Side-chain swaps in a minibinder against a bacterial YdhG-like protein

The target was a bacterial YdhG-like domain-containing protein.

Target sequence: MEEYQNIDEYINQFSGITKERLIGIRALVKEIAPEATEKISYGIPTFYLNGNLVHFAGYKTHIGFYPGAKGVAAFLDDVEGKYKYSKGTIQFPLNEEMPMDLIGKIVSFRTEENRLK

Starting minibinder: QYPGFTKRERRELLLYLIPRVKEYKRNGNIEDAIRLVEKAEAAVEDLDDEDLYDAIAIAKSILLQ

Backbone model:
């Protein structure tokens, strides 16, 4: 059961820097993968392109970014030592500048993977 | 013996894991929420199922905030 019907509804529950960053990630993904479709999965914003592409969410102190296990592994050198992460998740603290260049590289990698499916 | 992971179990995990984790946290039952996620993770770790992995990753994020 999805609490939100679309990404607009989800984002509108936030304010301030969290909302700005969610809007920024959404715009970046749309630029890199214009053929990807938007939906809500697991209660959070999701882009779909021949499978789940990325998920992202706002939390109390960070943005959760979910590029999948391959997305994290492929960019581990850029993530380890800088951001908290796990198999399929990278956390971007709200009290630090967002690494939009890194996020864009990860999204591009995942987009190319899914385009070839 | 390794128990099977059925199509029904997959659908139920994808539909209910995250709502149930949120409910346990809301009720102050943090240990139950942790056990639920750990059990789900163990059940899916060898299934090579991208959707199940996403659900687990998101559930863990909810636990940590």
């Amino acid at each position: 059961m999805e609490e939100y019907q679309n990404i607009d509804e989800y984002i509108n529950q936030f304010s301030g820097i969290t909302k700005e960053r969610l809007i920024g990630i959404r715009a970046l993904v749309k630029e890199i993968a214009p053929e990807a479709t938007e939906k809500i999965s697991y209660g959070i914003p999701t882009f779909y392109l021949n499978g789940n592409l990325v998920h992202f969410a706002g939390y109390k102190t960070h943005i959760g970014f979910y590029p999948g296990a391959k997305g994290v592994a492929a960019f581990l050198d850029d993530v380890e030592g800088k951001y908290k992460y796990s198999k399929g998740t990278i956390q971007f603290p709200l009290n630090e500048e967002m690494p939009m260049d890194l996020i864009g590289k990860i999204v591009s990698f995942r987009t190319e993977e899914n385009r070839l499916k | 013996q390794y128990p099977g992971f059925t199509k029904r179990e997959r659908r139920e995990l994808l539909l209910y894991l995250i709502p149930r984790v949120k409910e346990y946290k809301r009720n102050g039952n943090i240990e139950d929420a942790i056990r639920l996620v750990e059990k789900a993770e163990a059940a899916v770790e060898d299934l090579d199922d991208e959707d199940l992995y996403d659900a687990i990753a998101i559930a863990k994020s909810i636990l940590l905030q």

All structures and binding effects described here were predicted by computation, and none was measured.

The first step swapped Ser61Asp in the binder's third helix, and predicted affinity stayed about level. Serine lay against target Tyr59 and Tyr66 and hydrogen bonded to the latter. Aspartate kept those contacts and added hydrogen bonds to target His62 and Gln91. The cost of stripping water from a carboxylate may have offset the new bonds. The swap was not kept.

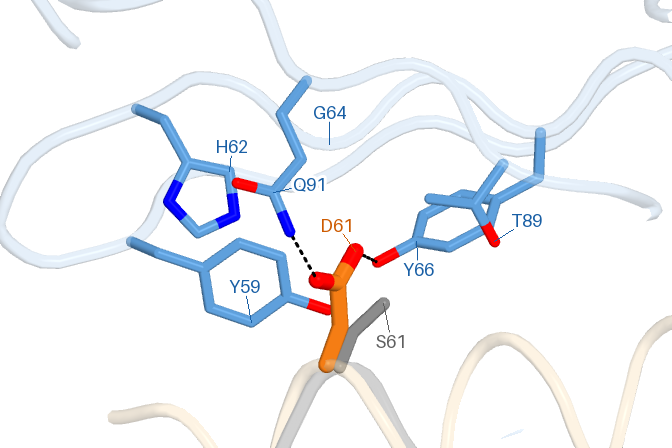
Binder Ser61Asp, with the old side chain in gray, the new one in orange, and target residues including Tyr59, His62, Tyr66 and Gln91 in blue. The close-ups each come from a single predicted structure, whose polar contacts are dashed; the description keeps to bonds found in a majority of the models.

Glu50Asp, in the same binder helix, was expected to leave affinity essentially unchanged. Glutamate formed a salt bridge with target Lys117, whereas aspartate, one methylene shorter, found no lasting partner. That bridge was probably worth little, as is common for ion pairs exposed to water. The starting sequence remained the best design so far.

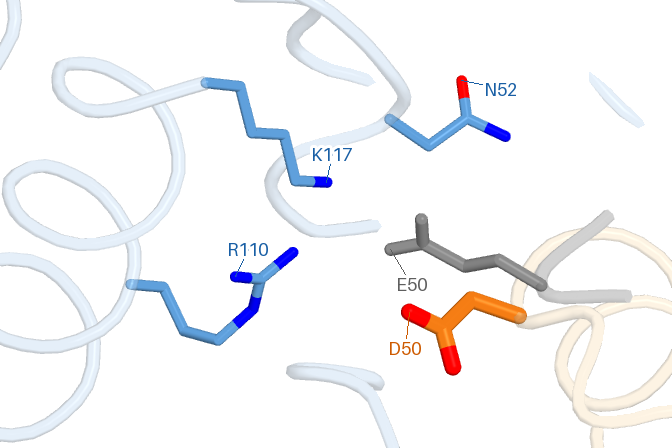
Binder Glu50Asp beside target Asn52, Arg110 and Lys117.

Next came Phe5Leu, in a binder loop, with no appreciable change in predicted affinity. Neither the aromatic ring nor the smaller aliphatic side chain made steady contact with the target, so there was apparently little to gain or lose. Phe5 stayed.

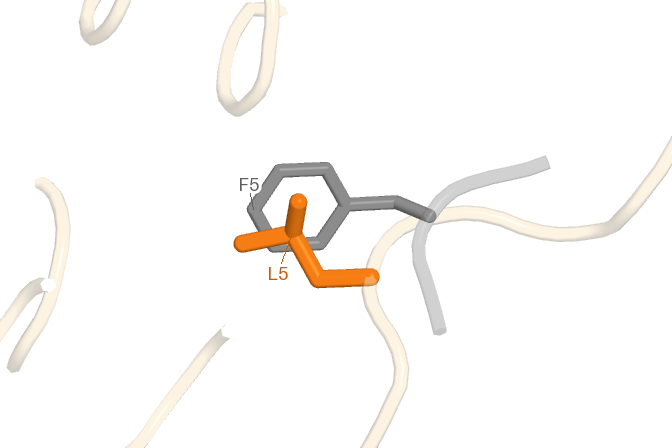
Binder Phe5Leu, with no target residue near enough to be drawn.

With Gln65Arg, at the binder's C terminus, predicted affinity fell. Glutamine had rested against target Tyr59, but the arginine variant could not be placed reliably on the target. One possible reason is that a long, positive side chain is unwelcome near target Lys60. The swap was dropped.

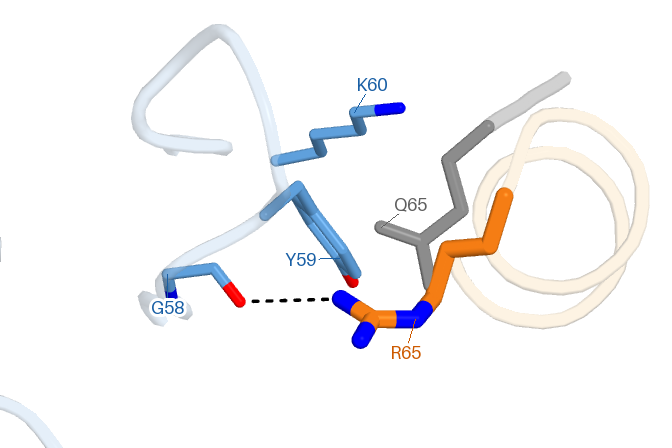
Binder Gln65Arg beside target Gly58, Tyr59 and Lys60.

Leu15Val, in the binder's first helix, made no real difference to predicted affinity. Neither residue engaged the target consistently. Elsewhere, binder Ala57 came to lie against target Gly88, without evident benefit, and Leu15 was retained.

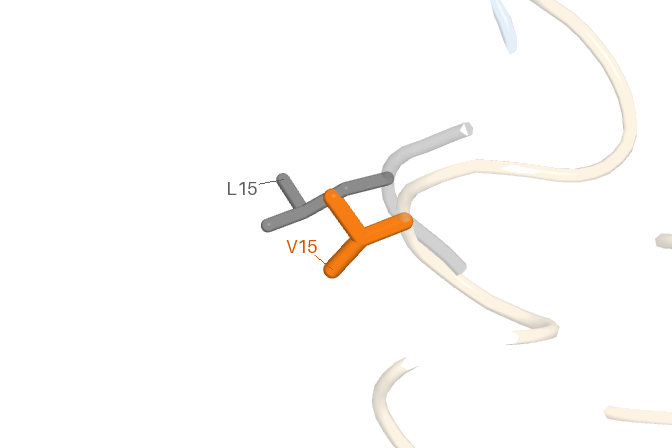
Binder Leu15Val, with no target residue within drawing range.

The following step, Asp54Thr in the binder's third helix, was expected to enhance affinity. Aspartate had leaned on target His55 and hydrogen bonded to it. Threonine gave up that bond but packed against both His55 and target Tyr42, suggesting that a small, neutral side chain with a methyl group suits these rings better than a charge does. Binder Glu50 also gained contact with target Gly68 and a hydrogen bond to the Lys70 backbone, while binder Ala57 met target Thr89. This became the best design so far.

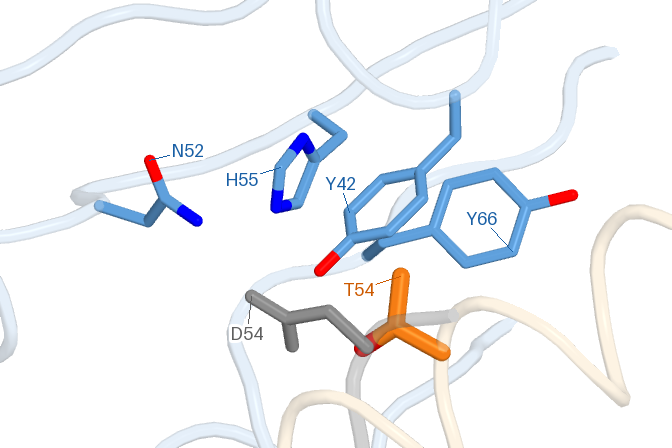
Binder Asp54Thr among target Tyr42, Asn52, His55 and Tyr66.

Leu14Met in the binder's first helix was then paired with Thr54Trp, and predicted affinity fell sharply. Leu14 had only grazed target Tyr42, while Thr54 sat against Tyr42 and His55. No dependable bound arrangement emerged for the variant. An indole too large for the space threonine occupied is the likelier cause, although the swaps were not tested separately. Both were discarded.

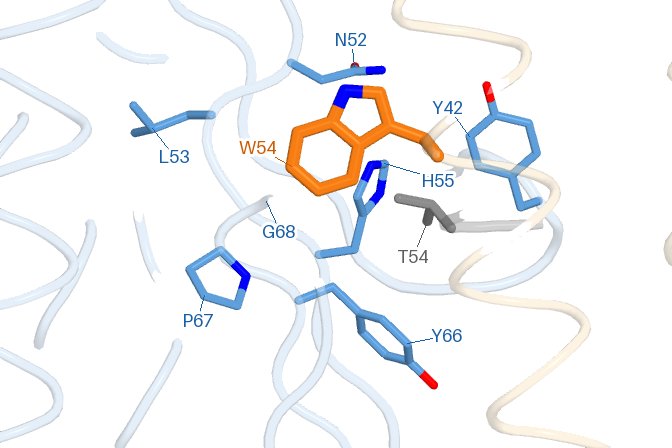
Binder Thr54Trp with target residues including Tyr42, Asn52, His55 and Tyr66.

Asp51Phe and Ala57Asn, both in the binder's third helix, together left predicted affinity about where it was. Asp51 had lightly brushed target Tyr42 and Asn52, and phenylalanine settled against Tyr42. Ala57 had touched target Tyr66 and Thr89, whereas asparagine kept to Thr89 and hydrogen bonded to it, to Ser86 and to the Lys87 backbone.

Other contacts shifted too. Binder Asp48 formed a salt bridge with target Lys87, and binder Tyr53 and Gln65 bonded to the backbones of target Ala69 and Lys60, respectively. Binder Glu50, however, lost its hold on target Gly68 and Ala69. Gains and losses may have cancelled, and neither swap was carried forward.

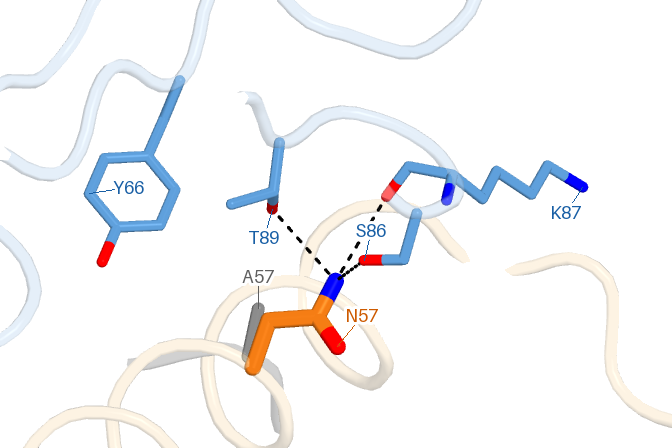
Binder Ala57Asn beside target Tyr66, Ser86, Lys87 and Thr89.

Combining Leu14Ile with Glu50Leu in the binder was expected to reduce affinity. Isoleucine lost the faint contact that Leu14 had with target Tyr42. Glu50 had nestled against target Gly68 and Ala69 and hydrogen bonded to the backbone of Ala69 and Lys70. Leucine, whose side chain cannot make such bonds, only skimmed Ala69. Either swap could have contributed, and the pair was set aside.

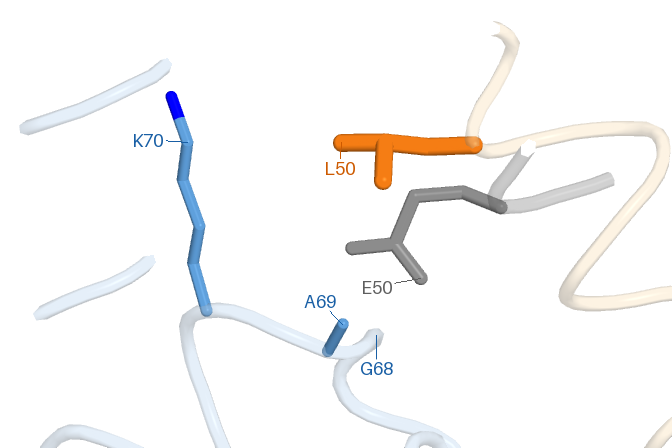
Binder Glu50Leu near target Gly68, Ala69 and Lys70.

Binder Glu50Leu was then tried alone, and predicted affinity again fell. Leucine lay against target Gly68, but the hydrogen bonds to the Ala69 and Lys70 backbone were gone. This swap was therefore enough to cause a loss without Leu14Ile. Exposed backbone amides are good partners for a carboxylate, so this patch plausibly prefers an acidic neighbor to a hydrocarbon. Glu50 stayed.

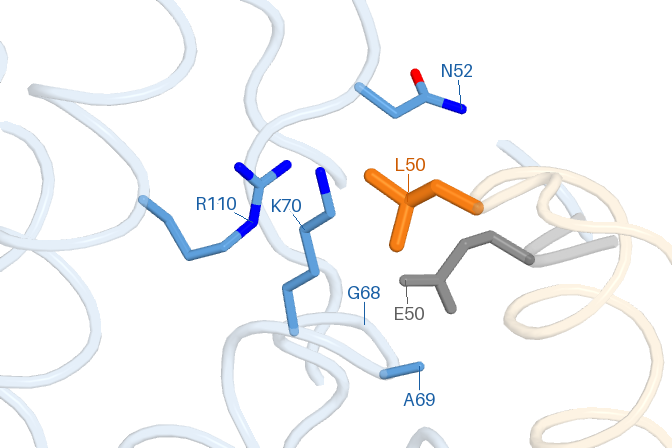
Binder Glu50Leu with target Asn52, Gly68, Ala69, Lys70 and Arg110.

Tyr53Gln and Ile58Leu, made together in the binder's third helix, brought a large fall in predicted affinity. Tyr53 had packed against target Lys87 and hydrogen bonded to it, and Ile58 had fitted among target Tyr42, Ile44 and Tyr66. The variant's position on the target was uncertain. Losing the ring, moving the branch point of a closely packed side chain, or both could account for this. Neither swap was kept.

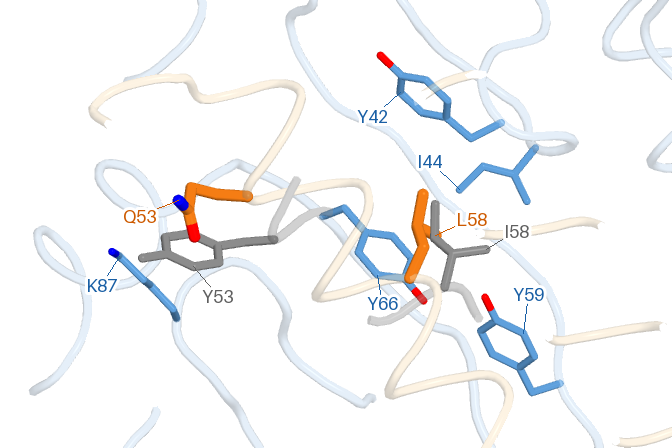
Binder Tyr53Gln and Ile58Leu with target Tyr42, Ile44, Tyr59, Tyr66 and Lys87.

On its own, binder Ile58Lys was expected to reduce affinity greatly. No convincing complex was found, so the explanation rests on the old contacts. Lysine would bring a charged amine into the hydrophobic patch formed by target Tyr42, Ile44 and Tyr66, where it would probably shed water with little compensation. Isoleucine was retained.

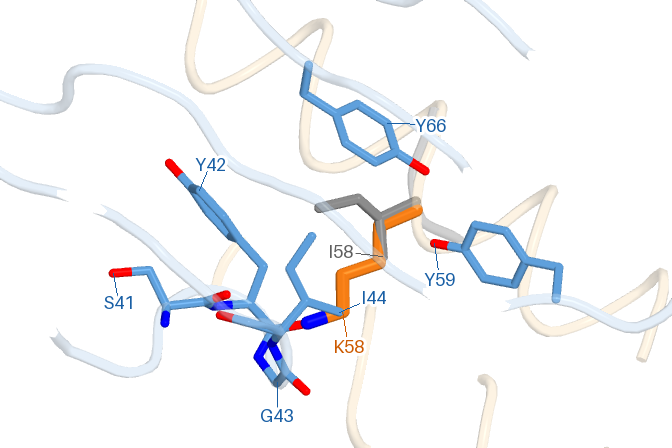
Binder Ile58Lys, overlaid on the earlier design's pose, with target residues including Tyr42, Ile44, Tyr59 and Tyr66.

With Ile18Val in the binder's first helix, predicted affinity rose. Both side chains rested on target Tyr42, and the only other change was that binder Ala57 lost touch with target Thr89. These contacts do not explain why removing a carbon helped. Val18 joined Thr54 in the best design so far.

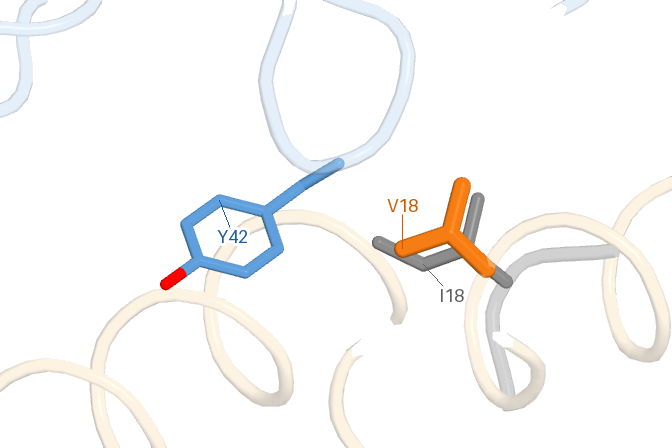
Binder Ile18Val next to target Tyr42.

Ser61Asp returned in the next step, now in a binder carrying Thr54 and Val18, and was expected to enhance affinity. Serine had touched target Tyr59 and hydrogen bonded to Tyr66. Aspartate packed against both rings and bonded to target His62, Tyr66 and Gln91, while binder Ala57 regained target Thr89. Aspartate had made the same contacts in the first step without benefit, so they cannot be the whole explanation. Perhaps the intervening swaps seated the helix to make better use of them. Asp61 was carried forward.

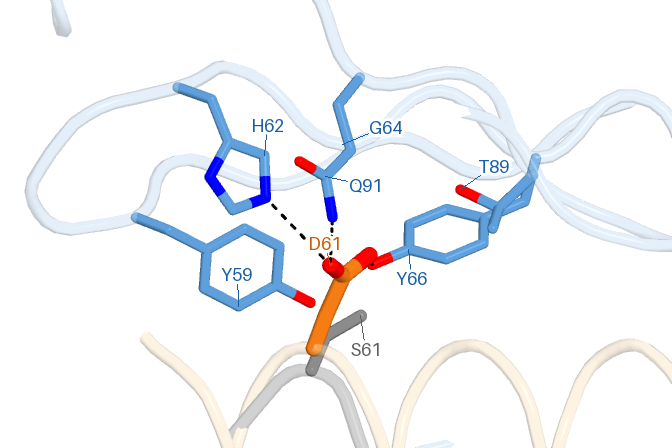
Binder Ser61Asp among target residues including Tyr59, His62, Tyr66, Thr89 and Gln91.

The neighboring binder swaps Ala57Ile and Ile58Val came together, and predicted affinity rose. Each position kept its target partners, Tyr66 and Thr89 for residue 57, and Tyr42, Ile44 and Tyr66 for residue 58. The backbone of binder Asp51 gained a hydrogen bond to target Tyr42. Meanwhile, binder Glu50 lost its packing against target Ala69 and its bond to the Lys70 backbone, and binder Tyr53 lost its bond to target Lys87. Enlarging one side chain while trimming the next may have improved the fit around Tyr66, though neither swap can be credited alone. Both entered the best design so far.

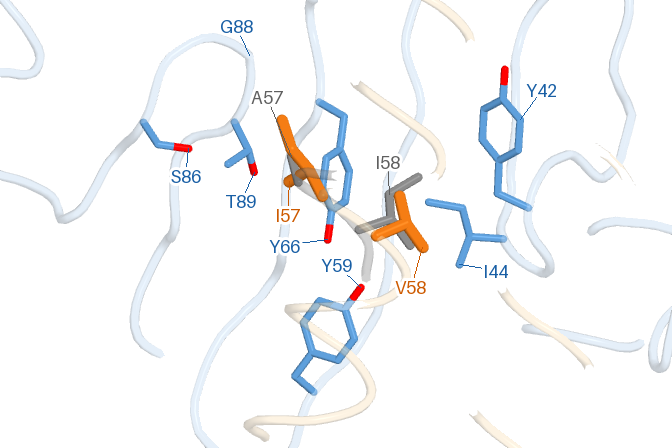
Binder Ala57Ile and Ile58Val with target residues including Tyr42, Ile44, Tyr66 and Thr89.

When the binder received Glu50Leu along with Asp51Leu, predicted affinity fell steeply. Glu50 had hydrogen bonded to the backbone of target Ala69, and Asp51 had bonded to target Asn52 and, through its own backbone, to Tyr42. The variant had no well-defined binding mode. Glu50Leu had already been unfavorable alone, and removing the adjacent carboxylate may have compounded that, but the share due to Asp51Leu is unknown. Both swaps were dropped.

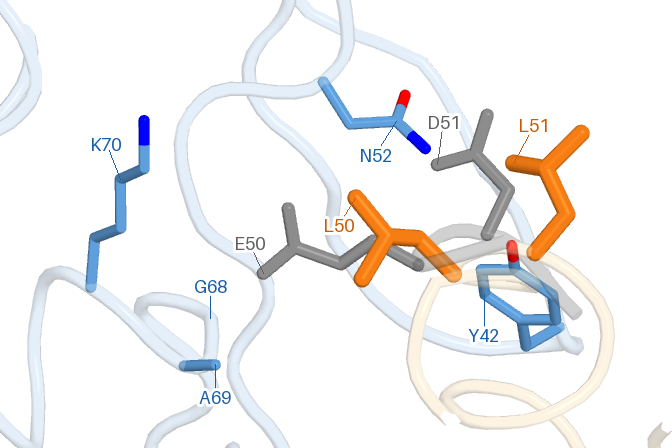
Binder Glu50Leu and Asp51Leu with target Tyr42, Asn52, Gly68, Ala69 and Lys70.

Pairing Glu50Asp with Gln65Asp in the binder was expected to enhance affinity. Asp50 gave up glutamate's bond to the backbone of target Ala69 and made only glancing contact with Gly68 and Ala69. Gln65 had lain against target Tyr59 and bonded to the Lys60 backbone. Asp65 kept both interactions, packed against Lys60 as well, and bonded to it through its own backbone. An acid beside that lysine makes chemical sense and fits the earlier result with arginine, although this step did not isolate it. The tolerance of Asp50 hints that polarity or charge mattered more there than any particular hydrogen bond. Both swaps were kept.

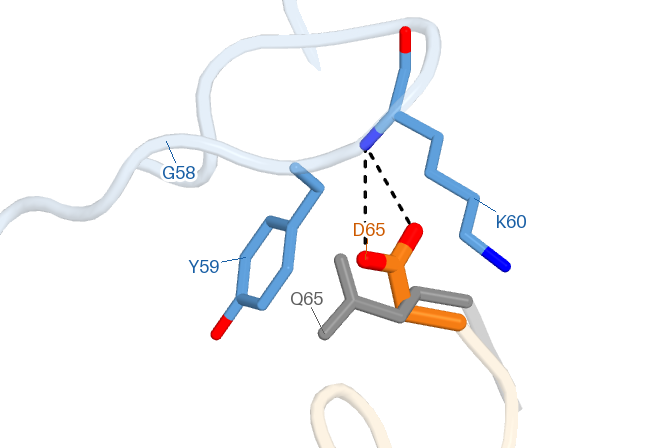
Binder Gln65Asp beside target Gly58, Tyr59 and Lys60.

The best design overall carried Ile18Val, Glu50Asp, Asp54Thr, Ala57Ile, Ile58Val, Ser61Asp and Gln65Asp. Its predicted affinity was far higher than that of the starting binder, and its interface was modelled with confidence.

Final minibinder: QYPGFTKRERRELLLYLVPRVKEYKRNGNIEDAIRLVEKAEAAVEDLDDDDLYTAIIVAKDILLD

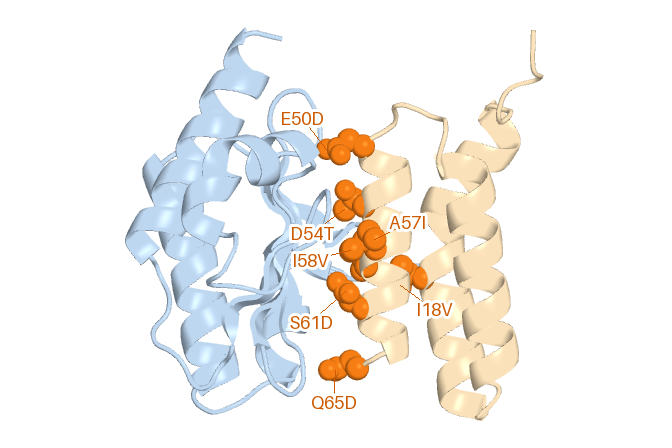
The whole final complex, with the target in pale blue, the binder in pale orange, and side chains that differ from the start as orange spheres.

For this target, the predictions favored a helix that lays compact, uncharged side chains against target Tyr42, Ile44, His55 and Tyr66. Binder Thr54, Ile57 and Val58, all beta-branched, formed that core, while binder Leu14, Val18 and Ala55 also covered Tyr42. Around the core they favored acids, with binder Asp61 hydrogen bonding to target Tyr66, binder Asp65 lying beside target Tyr59 and Lys60, and either glutamate or aspartate at binder position 50. Binder Asp51 bonding to target Tyr42 and Asn52, binder Tyr53 against target Lys87, and a salt bridge from binder Lys22 to target Glu3 completed the modelled interface, though none was tested alone.

The predictions argued against lysine at binder position 58, arginine at 65 and leucine at 50. Less certainly, because the evidence came from paired swaps, they also disfavored a bulky ring at 54, leucine at both 50 and 51, and glutamine at 53 combined with leucine at 58.